# Minibinder mutations at the surface of a Rieske domain-containing protein

A phenylalanine on a strand, with aspartates and glutamates scattered around it, marked the site on the target, a Rieske domain-containing protein. A 94-residue minibinder faced it mainly through helices 4 and 5.

Target sequence: MFYVCKLDDLEIGDSIKLEQYKPPIAVIRGESGQVYAIDDTCTHAEASFCDGFVEGDTVECPLHMSVFCLKTGAPDNPPAIKAVATHIVNIKDGDVFIEVQR

Starting binder: GPHVKPKDAFKLKDPELKKKLAKEFAEKIKKILKEMGVNVEEQLKDIEKIKALLAEGKPEVRSAFMKVLKKLLYRLVKKLGNKQIFRRIMAALQ

Here is the predicted structure of the unmutated complex.
Amino acid sequence: MFYVCKLDDLEIGDSIKLEQYKPPIAVIRGESGQVYAIDDTCTHAEASFCDGFVEGDTVECPLHMSVFCLKTGAPDNPPAIKAVATHIVNIKDGDVFIEVQR
Amino acid sequence: GPHVKPKDAFKLKDPELKKKLAKEFAEKIKKILKEMGVNVEEQLKDIEKIKALLAEGKPEVRSAFMKVLKKLLYRLVKKLGNKQIFRRIMAALQ
């Protein structure tokens, strides 16, 4: 389990890029207030989801506008067709942790 | 030059180059706002904050820069009902 941040420091639509992982991991707070962890690199092109647009509990790739579900990592629309890996998020006493699924 | 992107300011050591990139990005933001019918003067405090953070261009302020930039863009997307302003300005950063 890896400590990420205080929940209160991660606002709606904010993201943190964990560059210590290969590929990097994006920790993103969706509009529901839930926190998700996904591989940061879009499966269609080398774009960072941390630069993407968060709407609902999705993130849009900044290069080719494929929308990905934060919960499942699955793309909703072309050109992306392959899901990104998701990771477990644990929130304990206002602290955000992840468990990498690789 | 045309190969140095505003996002690269956080990797550069030359303060004058960072300052030039920050000025150019701030002017590009203003141009895009004007083209999309957004009142530039209402956004000047945020634009100046974005410019200052990019001109400082230290690794430790990169997250603050992105936070300020995204907060401005999300507000404008909601106001306009159109994600194009986010897409255009984020493309200019890349």

All structures and outcomes here were predicted by computation, and none was checked by experiment. Each variant was compared with its parent, the best design up to that point.

## M90R

M90R was computed to be unfavorable and was dropped. The methionine, on binder helix 5, had rested against target D51. Arginine might seem a natural partner for an aspartate, but the variant could not be placed reliably on the target, leaving the cause unclear.

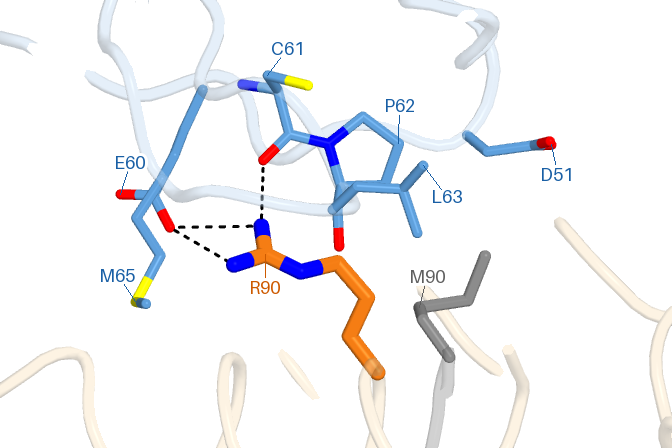
M90R near target D51, E60 and P62, with the old side chain in gray, the new one in orange and target residues in blue. The close-ups each come from a single predicted structure, whose polar contacts are dashed; some don't hold up in repeat predictions, and the text doesn't count them.

## R62G+K67R+V77L+F86M

The combination R62G+K67R+V77L+F86M was computed to be strongly unfavorable, so the parent stayed. On binder helix 4, R62 had grazed target E19, K67 had formed a salt bridge with target D14, and V77 had leaned on target F53. F86, on helix 5, had covered target G52 and F53. No dependable pose emerged, and no single mutation could be blamed.

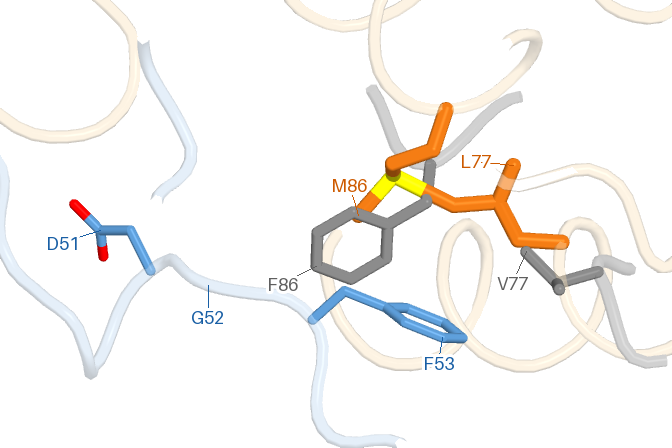
F86M and V77L overlaid on the parent's pose, beside target D51, G52 and F53.

## F86W

F86W was computed to be favorable and became the parent. Tryptophan still covered target G52 and F53, but also lay against D51 and hydrogen-bonded to its backbone. The larger ring and its NH donor probably helped. Elsewhere, binder R62 and K70 gained salt bridges to target E19 and D14, respectively, while binder M90 eased away from target D51.

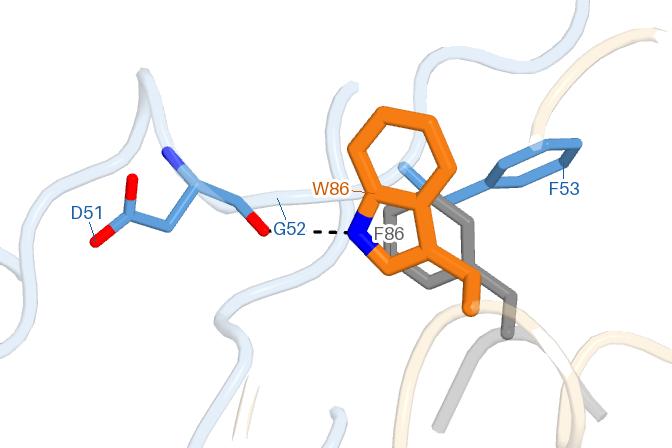
F86W with target D51, G52 and F53.

## W86Q

At the same position, W86Q was computed to be highly unfavorable, and tryptophan was retained. The variant had no trustworthy pose. Glutamine can also donate a hydrogen bond, so the likelier loss was the broad aromatic face that had covered target D51, G52 and F53.

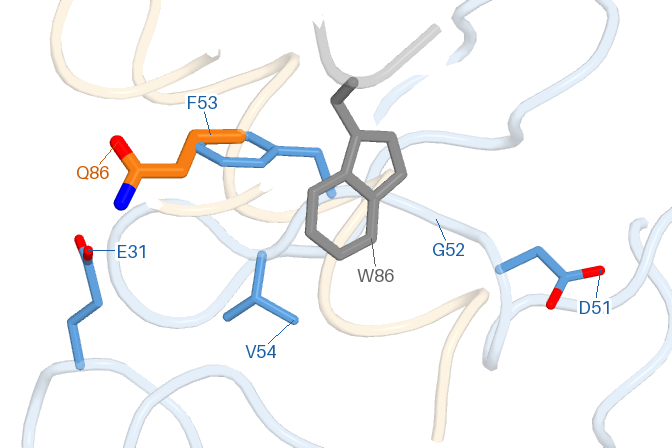
W86Q superimposed on the parent's pose, near target D51, G52 and F53.

## K67H

K67H, on helix 4, was computed to be markedly unfavorable and was discarded. In this parent the lysine had donated a hydrogen bond to the backbone of target D9. Histidine is shorter and mostly neutral, which may have suited this acidic patch poorly, although its placement was too uncertain to tell.

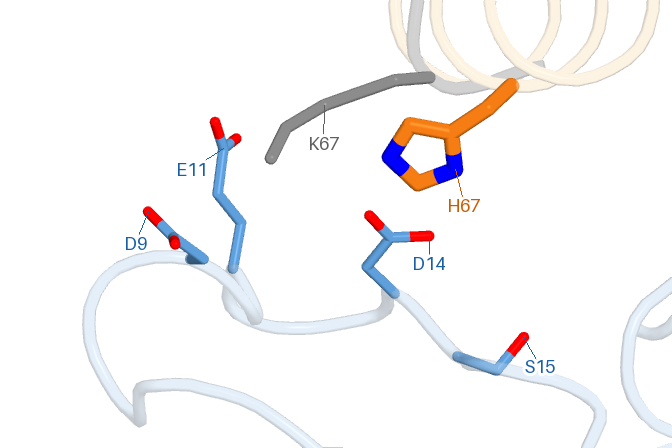
K67H laid over the parent's pose, with target D9, E11, D14 and S15.

## W86Y

The effect of W86Y was computed to be roughly neutral, so tryptophan stayed. Tyrosine covered target G52 and F53 and hydrogen-bonded to the backbone of F53 instead of D51. Binder R62, M66 and K70 picked up target D51, while the links from binder R62, K67 and K70 to target E19, D9 and D14, respectively, disappeared. Taken together, the variants at position 86 suggested a preference for an aromatic ring carrying a hydrogen-bond donor.

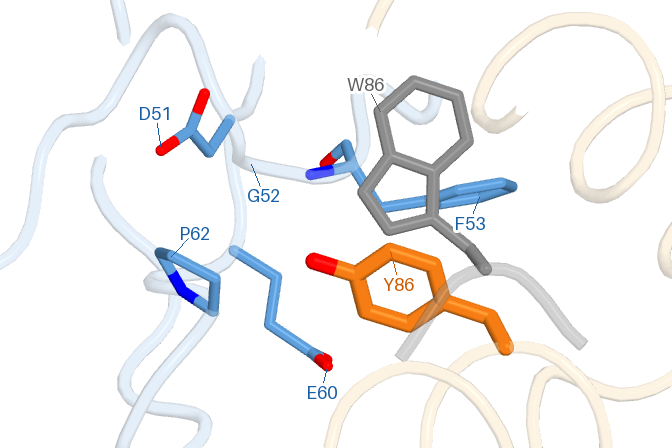
W86Y among target D51, G52, F53, E60 and P62.

## Y74R

Y74R was computed to be favorable and was carried forward. The tyrosine, on helix 4, had touched target G13 and F53 and hydrogen-bonded to E31. Arginine gave up target F53 but stayed against G13, formed a salt bridge with E31 and hydrogen-bonded to the V54 backbone. These polar contacts plausibly outweighed the losses, which included the bridge between binder R62 and target E19.

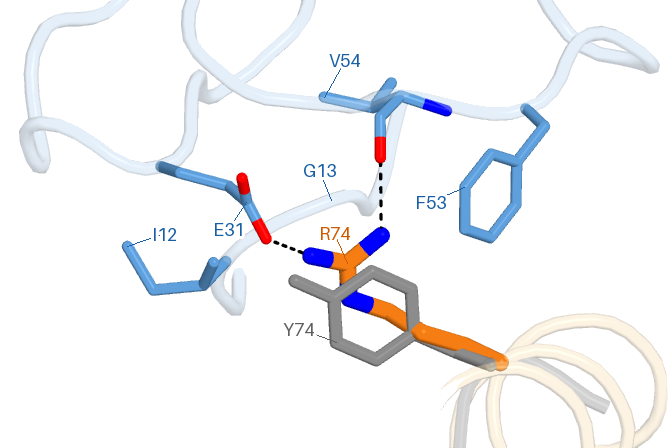
Y74R with target G13, E31, F53 and V54.

## K71Y

The helix 4 mutation K71Y was computed to be very unfavorable, and the parent stood. The lysine had formed a salt bridge with target E11, which a neutral tyrosine cannot reproduce. The missing charge was a likely cause, though the variant yielded no reliable pose.

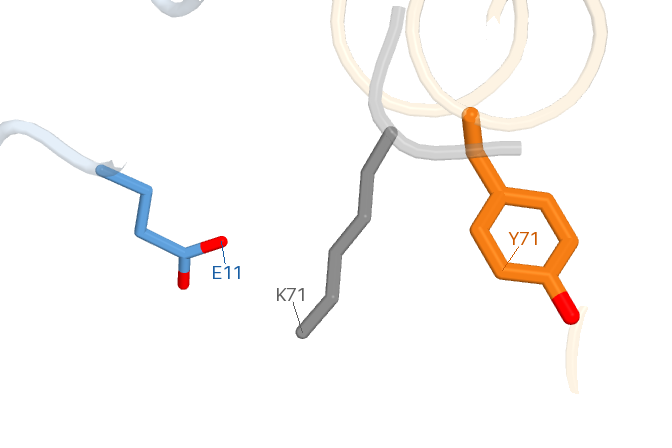
K71Y overlaid on the parent's pose, next to target E11.

## R87L

R87L was computed to be strongly unfavorable and was not kept. From helix 5, the arginine had paired with target E60 and lain against M65. Leucine merely rested on that glutamate, setting a nonpolar group beside a charge that had lost its partner. A new contact between binder Q94 and target L63 apparently did not compensate.

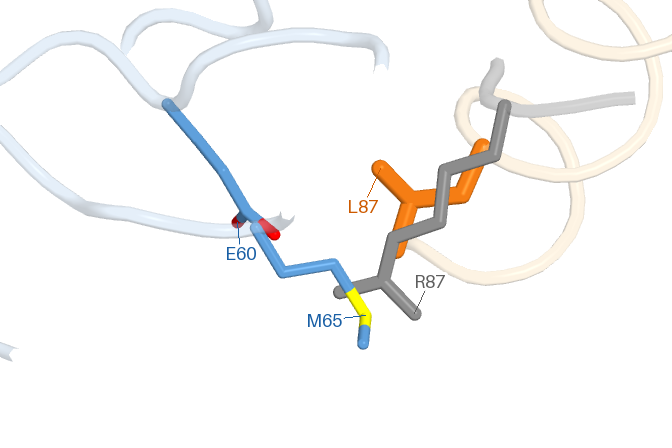
R87L beside target E60 and M65.

## K67G+K71E+K83Q+R87V

Together, K67G+K71E+K83Q+R87V were computed to be highly unfavorable, leaving the parent unchanged. Binder K67 had reached the backbone of target D9, and K71 had paired with target E11. On helix 5, K83 had lain across target F53 while bridging to E55 and E60, and binder R87 had engaged target E60 and M65. Stripping so much positive charge from a face opposite acidic residues probably did the damage, but the pose was uncertain and the effects could not be separated.

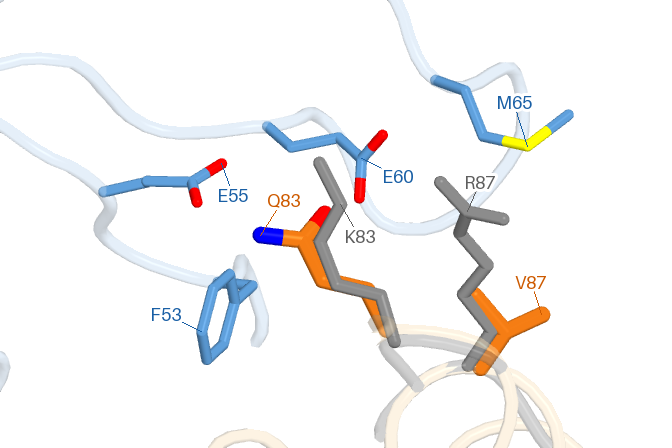
K83Q and R87V superimposed on the parent's pose, with target F53, E55, E60 and M65.

## R74P+K78M+R87M+Q94A

The variant R74P+K78M+R87M+Q94A was computed to be markedly unfavorable and was set aside. It removed the salt bridges from binder R74 and K78 to target E31, and from binder R87 to target E60. Binder Q94 had only brushed target D51. Proline may also have distorted helix 4, but there was no credible pose, and each mutation's share remained unknown.

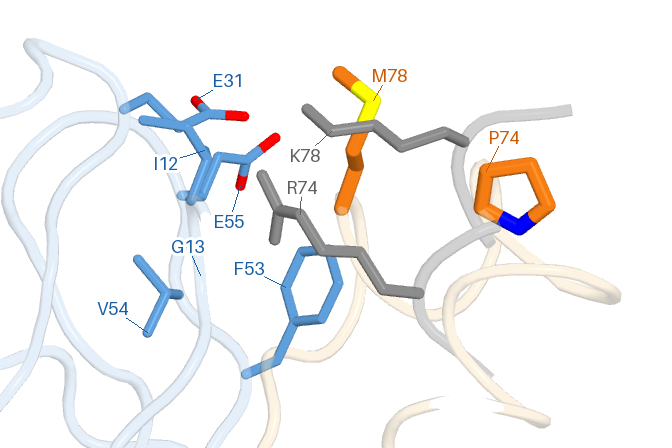
R74P and K78M laid over the parent's pose, near target G13, E31 and V54.

## P2L+I89V+M90I+Q94I

P2L+I89V+M90I+Q94I was computed to be favorable and became the parent. Binder M90 and Q94 had each only skimmed target D51. Afterwards, I90 lightly touched target D51 and P62, and the C-terminal I94 settled against that proline. The salt bridge from binder R62 to target E19 also returned. Binder positions 2 and 89 made no lasting target contact before or after. Nonpolar contact with the proline ring was a plausible benefit, but no variant isolated it.

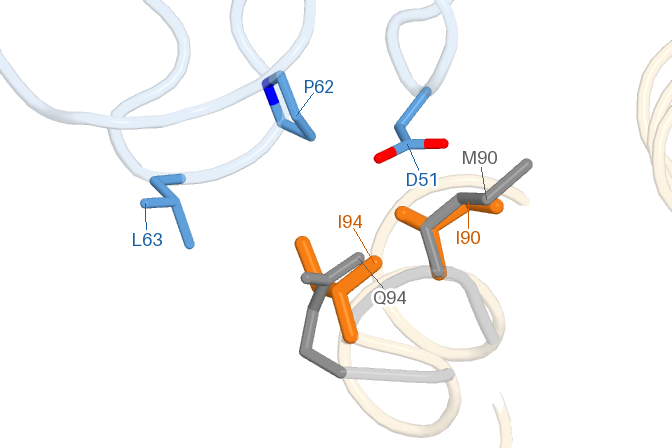
Q94I and M90I with target D51, P62 and L63.

## V4I

V4I was computed to make little difference and was not adopted. Neither valine nor isoleucine at this binder loop position held a steady contact with the target, consistent with the outcome.

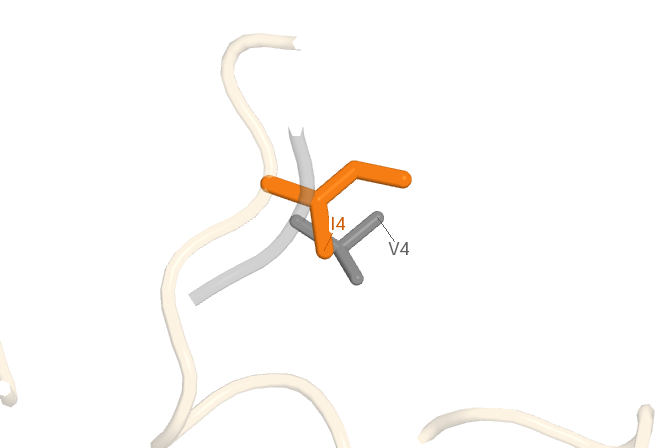
V4I, with no target residue near enough to draw.

## A92V

On helix 5, A92V was computed to be essentially neutral, and alanine remained. Neither side chain engaged the target consistently. A salt bridge between binder K7 and target D51 vanished at no evident cost.

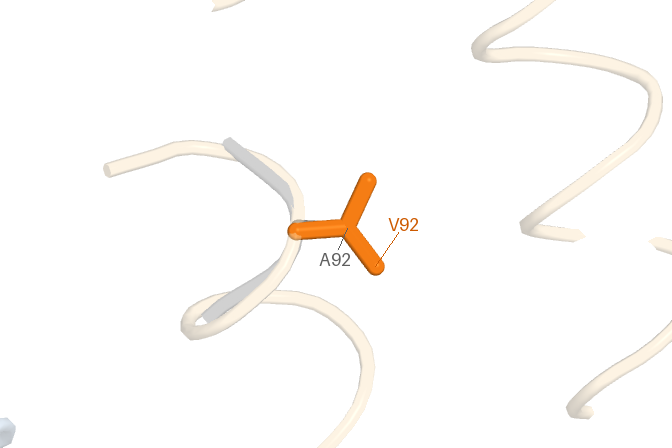
A92V, with no target residue within drawing range.

## K67S

K67S was computed to be unfavorable, so lysine was kept. In this parent it had hydrogen-bonded to the backbone of target D9 and lain along E11, forming a salt bridge there. Serine offered only a hydrogen bond to target D14. As with histidine, the result pointed to a need for reach and positive charge, though the contacts did not explain why serine cost less.

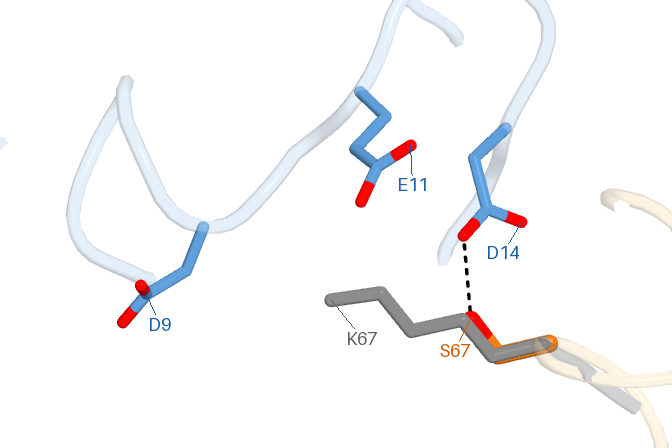
K67S with target D9, E11 and D14.

## K7Y

The helix 1 mutation K7Y was computed to be strongly unfavorable and was dropped. The lysine had paired with target D51, despite sitting near the like charge of target K17, whereas tyrosine scarcely reached the aspartate. Binder K78 also lost its bridge to target E31, while binder I94 gained contact with target L63. Since the bridge from K7 had disappeared harmlessly with A92V, its loss alone seemed too little to explain the result.

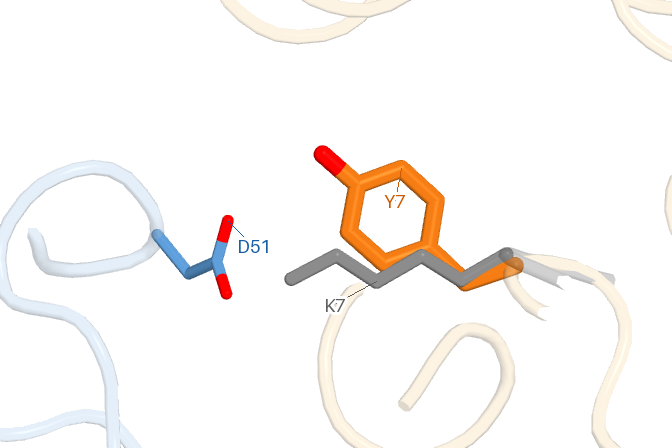
K7Y beside target D51.

## P2L+Y74R+F86W+I89V+M90I+Q94I

The best design overall carried P2L+Y74R+F86W+I89V+M90I+Q94I. It was computed to be far more favorable than the starting binder, and its interface was predicted with confidence.

Final binder: GLHVKPKDAFKLKDPELKKKLAKEFAEKIKKILKEMGVNVEEQLKDIEKIKALLAEGKPEVRSAFMKVLKKLLRRLVKKLGNKQIWRRVIAALI

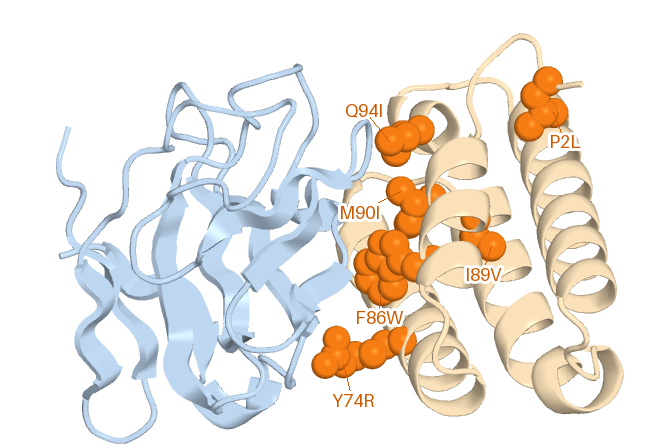
The whole final complex, with the target in pale blue, the binder in pale orange and side chains that differ from the start as orange spheres.

## What the target wants from a binder

The predictions favored an aromatic anchor surrounded by long, positively charged side chains. At binder position 86, tryptophan or tyrosine covered target G52 and F53 and hydrogen-bonded to the nearby backbone, with binder V77 and K83 also flanking target F53.

Around that center, the favored design paired binder K67 and K71 with target E11, binder R74 and K78 with target E31, and binder K83 and R87 with target E60, with K83 also reaching target E55. Binder K7, R62 and K70 met target D51, E19 and D14, respectively. Single mutations supported the basic residues at 7, 67, 71, 74 and 87, while the case for the others rested on contacts or combined mutations. Isoleucine at 94, against target P62, was favored only as part of a group.

The predictions argued against replacing those tested basic residues with neutral ones, or giving up the ring at 86. Nor did they reward positive charge everywhere: at binder position 90, the favored designs kept a nonpolar side chain, and arginine was one to avoid.